Antibody mutations at the surface of a YolD-like family protein

The site on this YolD-like family protein, from the Terrabacteria group, poses a mixed chemical problem. Charged and polar side chains lie close to aromatic and aliphatic ones, so an antibody Fv must cover nonpolar surface while compensating the polar groups it takes out of water.

Target sequence: MSRGMKKFLPFASLKEQALFLAEMQQQKKRVEKPTLSEDQCAEINRVLSEYTGETVLIYYYNRGFIKTHQAKIKKIDTLYKRLVFTDLTVSFTNLLHIEII

Starting Fv: VH: DVQLQESGPSLVKPSQTLSLTCSVTGDSISFKRWSWIRKFPGNRLEYMGYVLYYGITLYNPSLKSRISITRDTSKNQYYLDLNSVTTEDTATYYCANYNRGYWGQGTLVTVSA VL: DIVLTQSPATLSVTPGNSVSLSCRASQSVEDLLHWYQQKSHESPRLLIKAADKLMSGIPSRFSGSGSGTDFTLSINSVETEDFGMYFCQQSFALPYTFGGGTKLEIK

Backbone model:
Amino acid sequence: MSRGMKKFLPFASLKEQALFLAEMQQQKKRVEKPTLSEDQCAEINRVLSEYTGETVLIYYYNRGFIKTHQAKIKKIDTLYKRLVFTDLTVSFTNLLHIEII
Amino acid sequence: DVQLQESGPSLVKPSQTLSLTCSVTGDSISFKRWSWIRKFPGNRLEYMGYVLYYGITLYNPSLKSRISITRDTSKNQYYLDLNSVTTEDTATYYCANYNRGYWGQGTLVTVSA
Amino acid sequence: DIVLTQSPATLSVTPGNSVSLSCRASQSVEDLLHWYQQKSHESPRLLIKAADKLMSGIPSRFSGSGSGTDFTLSINSVETEDFGMYFCQQSFALPYTFGGGTKLEIK
Repeated sequence: MSRGMKKFLPFASLKEQALFLAEMQQQKKRVEKPTLSEDQCAEINRVLSEYTGETVLIYYYNRGFIKTHQAKIKKIDTLYKRLVFTDLTVSFTNLLHIEII
Repeated sequence: DVQLQESGPSLVKPSQTLSLTCSVTGDSISFKRWSWIRKFPGNRLEYMGYVLYYGITLYNPSLKSRISITRDTSKNQYYLDLNSVTTEDTATYYCANYNRGYWGQGTLVTVSA
Repeated sequence: DIVLTQSPATLSVTPGNSVSLSCRASQSVEDLLHWYQQKSHESPRLLIKAADKLMSGIPSRFSGSGSGTDFTLSINSVETEDFGMYFCQQSFALPYTFGGGTKLEIK
């Protein structure tokens, strides 16, 4: 049960934030997939081409929702056109934003 | 050269909404995260949140029901609204581009009856 | 929230001497720890990104080190223009948080 997870987290604010975001995601209405401008696509390509192992922040489209992920990229797979993380894979076509943090 | 400038009232009464504007010159606000940060008396800094395109925002959970950050790309401006303020919201408010470390000069807002 | 503890709170130094400022995180932030300087009546300025990456235009006497939970900002041969407040900031987990600051002042 998602509410039981509050007892397993070390900090109340971190636990409450994670739980709140999960509940808000489930309650949100679906949105149409955004169409990126040429300038947005160019910026994404620039960040990927300059990547040297830093942690990134991404926003990506997933089944009607805009989601976020923060991690180091495990593989930039140009053959299958996707970003591979340890616990997530995002197709380039669903990638909306990326920046090095 | 990127410059950010905060503007808005310097005095707000308790229970009212604090509204600030950040005007950006030298760069477009369209594609980057644009933040609000505040500095309390005693030099404590708090990251309030940011706005990005497609309606994407992120807010500090401590402010979640009171804060709204919006933008107007045609004016190259973005905005902070903080509802239901108390004297604990007295601080210097900064707008900032997160990644490059460009901050505005800051504006002191006092919440007082 | 990840708590960043800076020490010392105040550091008095004679120009020409070298100093080190500490920032400790309540949990690992990997290398996602950044250093800002704020002089009196000025905006904060980013000095060091990602623990040890010196920002363009920042004098080479500034350097950063550390990873995980323990971080250090070093200033080699302090100059009079370096006096002011120094803050660390983490971008590992939301919400992003700042340290309480170290005041560098003339001895």

The effect of each mutation is inferred from how a predictive model rates the interface, so structures and outcomes alike are computed rather than measured. Antibody residues are labelled heavy or light and numbered sequentially along each chain. Each round modifies the best design so far, the incumbent, and is compared with it.

1. Heavy Tyr54 to Phe, in CDR-H2, is predicted to boost binding. The ring loses its hydrogen bond to target Gln40, stays against target Pro34 and Leu36, and adds target Leu96. This nonpolar patch appears to suit a ring without a hydroxyl. The variant becomes the incumbent.

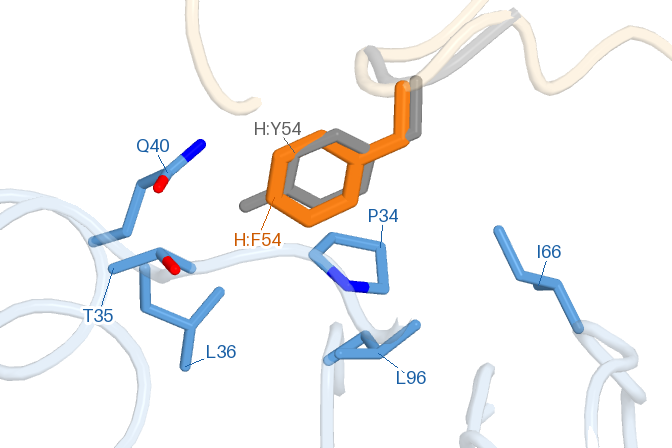
Heavy Tyr54 to Phe, with the old side chain gray, the new one orange, and target residues including Pro34, Leu36, Gln40 and Leu96 blue. In every panel, a dashed line is a polar contact in that particular model; only those that persist from model to model count as bonds in the text.

2. Heavy Tyr53 to Ile with heavy Phe54 to Asn is predicted to be severely damaging. In the incumbent, heavy Tyr53 lies against target Leu96 and His97, hydrogen bonding to the backbone of the first and to the second. The variant cannot be placed reliably. Losing two adjacent CDR-H2 rings is a plausible cause, though their effects are not separated.

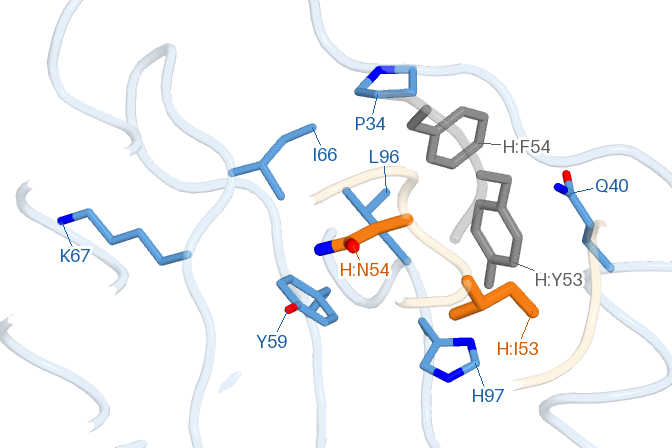
Heavy Tyr53 to Ile and Phe54 to Asn, overlaid on the earlier pose, with target Pro34, Leu96 and His97.

3. Light Gln27 to Trp, in CDR-L1, is predicted to be neutral. Glutamine has no persistent partner, and tryptophan only grazes target Ala12, probably burying too little surface to matter. The incumbent stays.

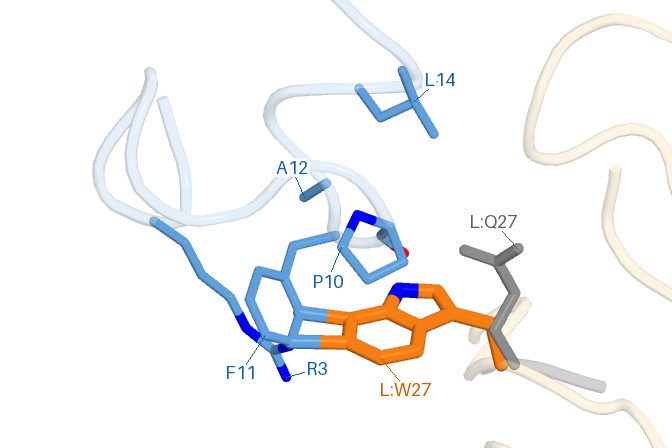
Light Gln27 to Trp, with target Pro10, Phe11 and Ala12.

4. Heavy Tyr50 to Asn and light Ser91 to Asn together are predicted to diminish binding sharply. The original tyrosine hydrogen bonds to target Tyr59, and the serine backbone to target Gln70. Asparagine may be too short at the first position or awkward at the second, but no dependable complex emerges to settle this.

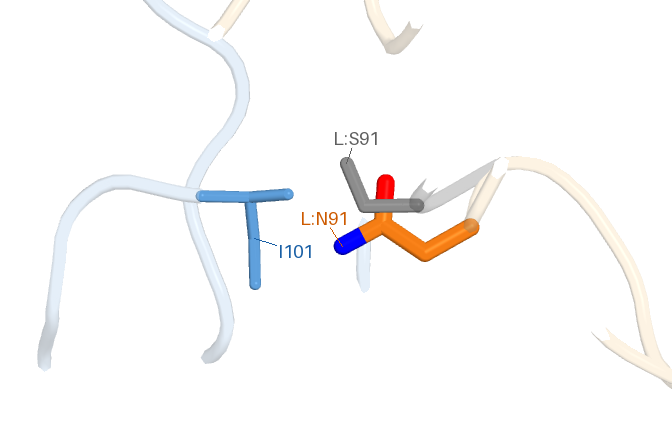
Light Ser91 to Asn, with target Ile101.

5. For heavy Arg33 to Tyr with light Leu94 to Phe, the prediction is strongly damaging. The CDR-H1 arginine rests on target Leu57 and forms a salt bridge with target Glu99, whereas the CDR-L3 leucine has no stable contact. The lost charge pair is the likelier cause, although the mutations come together and the variant's placement is uncertain.

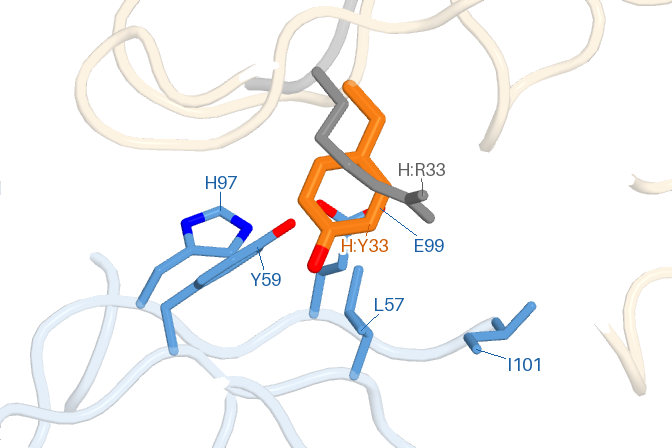
Heavy Arg33 to Tyr, overlaid on the earlier pose, with target Leu57 and Glu99.

6. Heavy Leu52 to Ser, in CDR-H2, greatly diminishes predicted binding. Leucine packs against target Tyr59 and His97; serine keeps only the tyrosine, adding a hydrogen bond to it. The antibody shifts, and among other changes heavy Tyr50 loses its own bond to target Tyr59. A new polar contact seems a poor substitute for nonpolar bulk here.

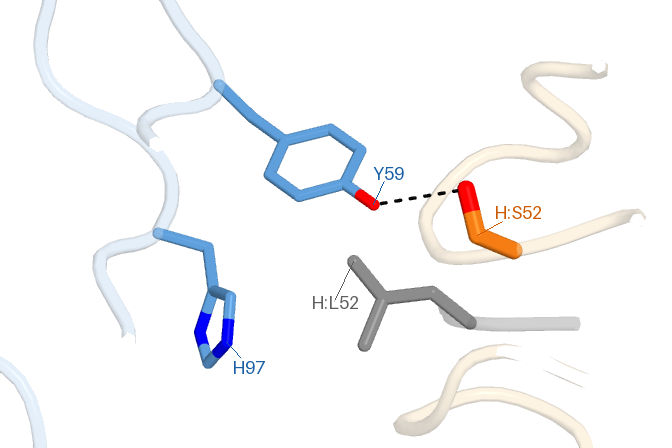
Heavy Leu52 to Ser, with target Tyr59 and His97.

7. Heavy Ile56 to Val is predicted to be damaging. Both side chains contact target Tyr59 and Ile66, but heavy Phe54 now loses target Leu96. Removing one carbon may loosen CDR-H2 packing by more than a new salt bridge, from light Asp31 to target Lys72, can repay.

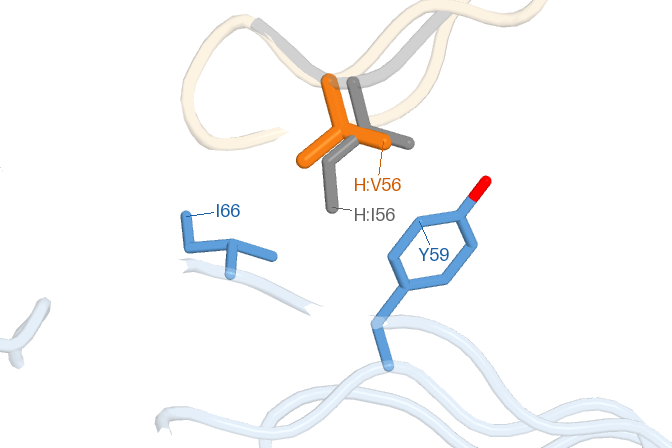
Heavy Ile56 to Val, with target Tyr59 and Ile66.

8. Heavy Phe31 to Gly, in CDR-H1, is predicted to be highly advantageous. The ring lies against target Asp39 and Gln40, which glycine merely brushes. As the antibody repositions, heavy Ser28 hydrogen bonds to target Asp39, and heavy Ser30 bonds to target Ser37 and packs against that aspartate. Light Ser91 loses its backbone bond to target Gln70. Removing the ring probably lets the loop settle against the polar helix, and the mutation is carried forward.

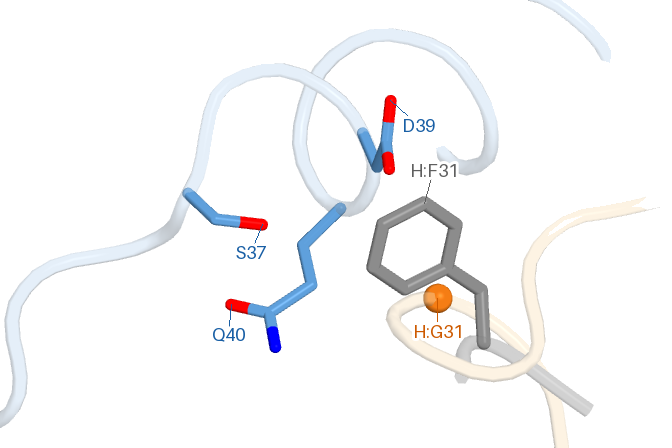
Heavy Phe31 to Gly, with target Ser37, Asp39 and Gln40.

9. Heavy Tyr50 to Phe with heavy Asn99 to Leu is predicted to be tolerated. Their respective hydrogen bonds to target Tyr59 and the target Ile100 backbone disappear, while the CDR-H3 leucine meets target Ile101. Either those bonds contribute little or the new packing offsets them. Neither mutation is kept.

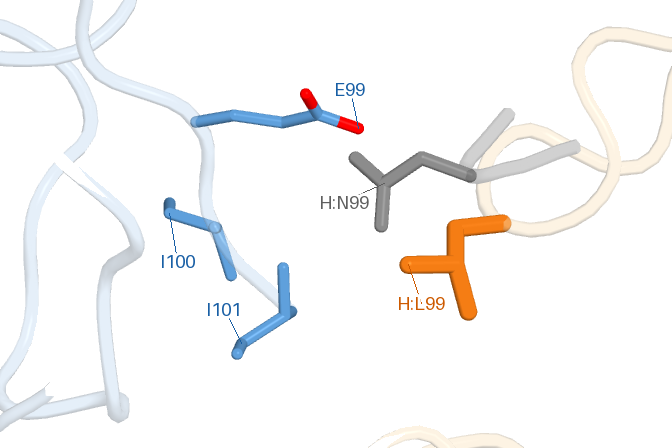
Heavy Asn99 to Leu, with target Glu99, Ile100 and Ile101.

10. Predicted binding diminishes with heavy Ser30 to Thr. Threonine retains the contact with target Asp39 and the backbone bond to target Gln40, but loses the hydrogen bond to target Ser37. Its extra methyl may misorient the hydroxyl in this closely fitted loop.

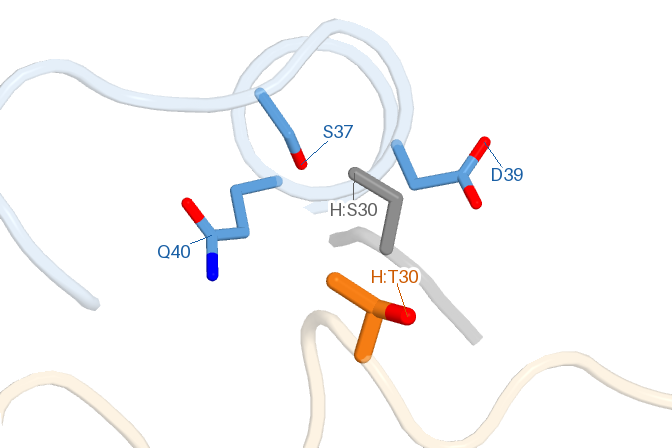
Heavy Ser30 to Thr, with target Ser37, Asp39 and Gln40.

11. Light Phe92 to Val and light Leu94 to Phe, both in CDR-L3, leave predicted binding about the same. Contacts with target Leu14 and Leu21 vanish, while the backbone bond from light position 92 to target Gln70 survives. The lost packing may be minor, or balanced by new contacts from light Lys49 and Ser91. The incumbent stands.

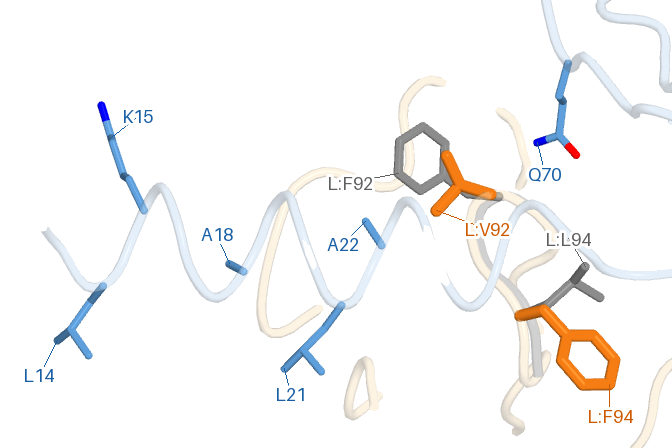
Light Phe92 to Val and Leu94 to Phe, with target Leu14, Leu21 and Gln70.

12. Heavy Tyr50 to Glu with heavy Tyr53 to Trp is predicted to be very damaging. The tyrosines hydrogen bond to target Tyr59, Leu96 and His97 between them, and their replacement leaves no trustworthy binding orientation. Glutamate may be costly to bury and tryptophan too large, but neither is tested alone.

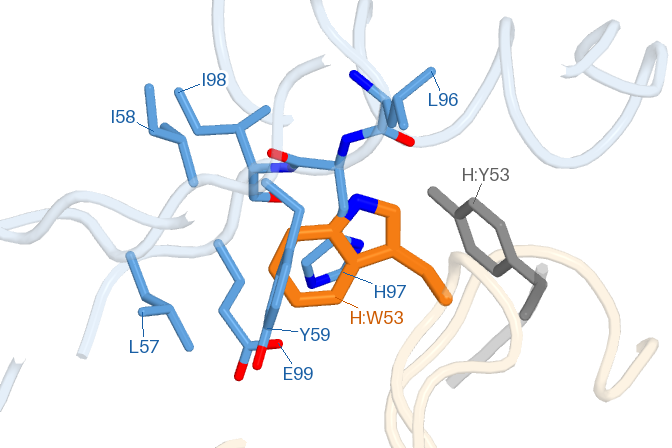
Heavy Tyr53 to Trp, overlaid on the earlier pose, with target Tyr59, Leu96 and His97.

13. Heavy Leu58 to Tyr with heavy Asn99 to Ser is predicted to be advantageous. Heavy position 58 gives up a faint contact with target Gln25, and heavy position 99 trades its bond to the target Ile100 backbone for packing against target Glu99. Light His34 and Ser91 gain hydrogen bonds to the target Ile101 backbone, and light Asp31 pairs with target Lys72. The smaller serine may make room for the target's chain end, though its role is not isolated. Both mutations enter the incumbent.

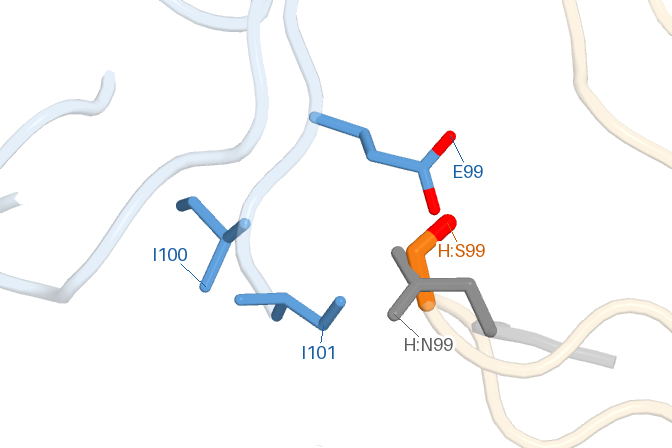
Heavy Asn99 to Ser, with target Glu99, Ile100 and Ile101.

14. Heavy Arg100 to Tyr, in CDR-H3, is predicted to be neutral and is not retained. It removes a positive charge near target Arg46 and forms hydrogen bonds to target Glu43 and Arg46. These apparently favorable contacts do not explain the unchanged outcome.

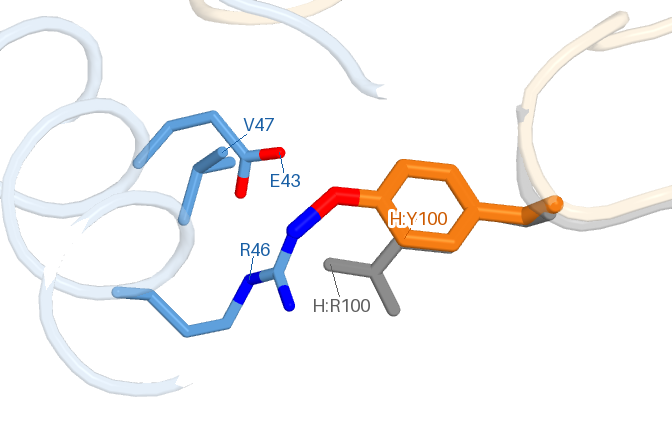
Heavy Arg100 to Tyr, with target Glu43, Arg46 and Val47.

15. Light Ser91 to Thr is tolerated in the prediction, without displacing the incumbent. Threonine preserves the hydrogen bond to the target Ile101 backbone and adds packing against that residue, apparently to little effect.

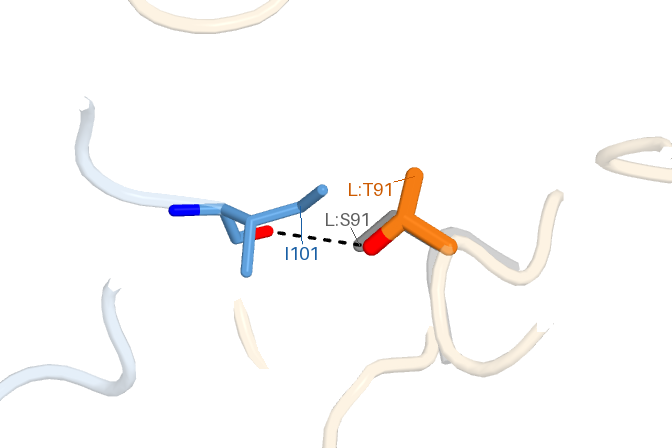
Light Ser91 to Thr, with target Ile101.

16. Heavy Ile56 to Glu is expected to diminish binding. Glutamate still reaches target Tyr59 and Ile66, but brings a charge to a largely nonpolar patch. The disturbance appears to spread: despite some added packing elsewhere, heavy Ser30 loses its contacts with target Ser37, Asp39 and Gln40.

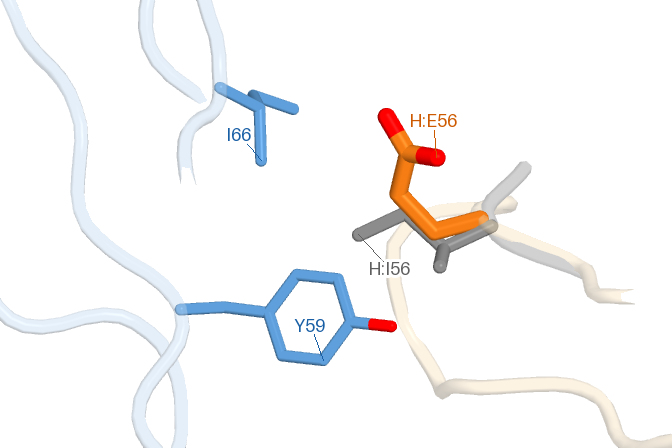
Heavy Ile56 to Glu, with target Tyr59 and Ile66.

17. Combining heavy Arg33 to Leu with light Leu32 to Trp is predicted to be severely damaging. No reliable arrangement is found. Leucine cannot reproduce the salt bridge to target Glu99, and tryptophan may crowd target Thr55 and Ile101, where light Leu32 fits. The parallel with round 5 implicates the arginine without proving it responsible.

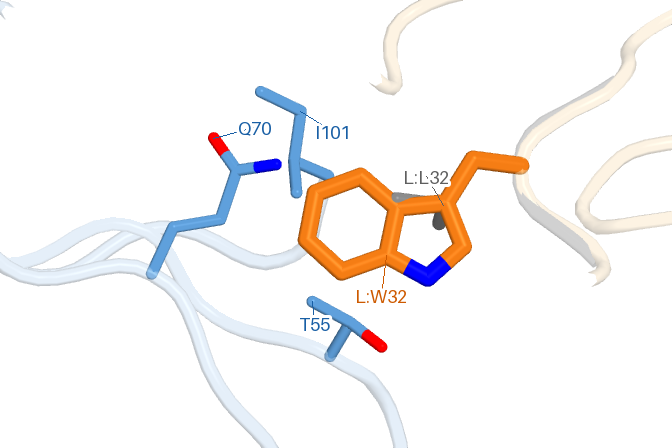
Light Leu32 to Trp, overlaid on the earlier pose, with target Thr55, Gln70 and Ile101.

18. Light Lys49 to Arg, in the framework, with light Ser91 to Pro is predicted to be tolerated. Arginine bonds to the backbone of target Ile101, where lysine bonds to that of Ile100. Proline packs against target Ile101, while the bonds to it from light Ser91 and His34 are lost. This region seems to accept several arrangements, and the incumbent remains.

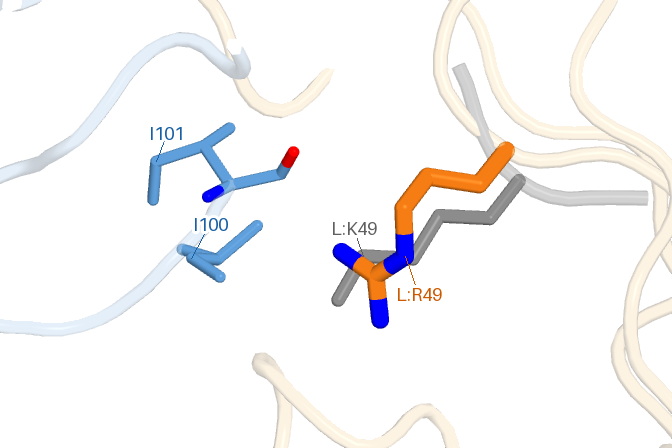
Light Lys49 to Arg, with target Ile100 and Ile101.

The best design is the incumbent from round 13, carrying heavy Phe31 to Gly, Tyr54 to Phe, Leu58 to Tyr and Asn99 to Ser. Its interface is modelled with confidence, and its predicted binding is far better than that of the starting Fv.

Final Fv: VH: DVQLQESGPSLVKPSQTLSLTCSVTGDSISGKRWSWIRKFPGNRLEYMGYVLYFGITYYNPSLKSRISITRDTSKNQYYLDLNSVTTEDTATYYCANYSRGYWGQGTLVTVSA VL: DIVLTQSPATLSVTPGNSVSLSCRASQSVEDLLHWYQQKSHESPRLLIKAADKLMSGIPSRFSGSGSGTDFTLSINSVETEDFGMYFCQQSFALPYTFGGGTKLEIK

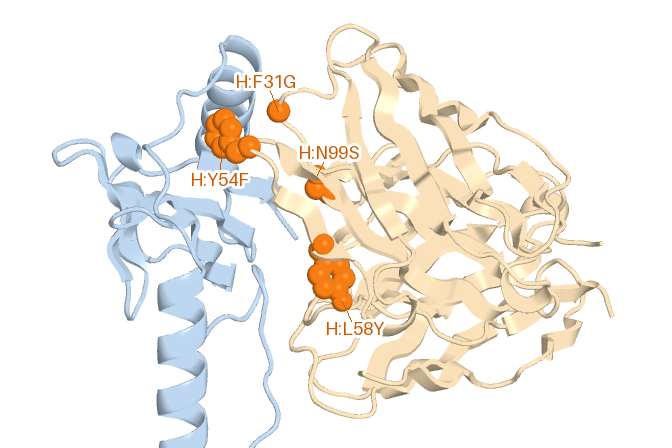
The final complex, with the target pale blue, the antibody pale orange and the mutated side chains as orange spheres.

The predictions favor a nonpolar and aromatic CDR-H2 core: heavy Leu52 against target Tyr59 and His97, heavy Phe54 against target Pro34, Leu36 and Leu96, and heavy Ile56 against target Tyr59 and Ile66. Beside the polar helix they favor small residues, with heavy Gly31 apparently allowing heavy Ser28 and Ser30 to hydrogen bond to the target. Paired mutations also support, less directly, keeping heavy Arg33 opposite target Glu99, heavy Tyr53 at target Leu96 and His97, and an aromatic ring at heavy position 50.

The changes to avoid are shortening the core's aliphatic side chains, making them polar or charged, and adding bulk at heavy positions 30 and 31. CDR-H3 and CDR-L3 accept more variety, but an extra contact there does not by itself promise better predicted binding.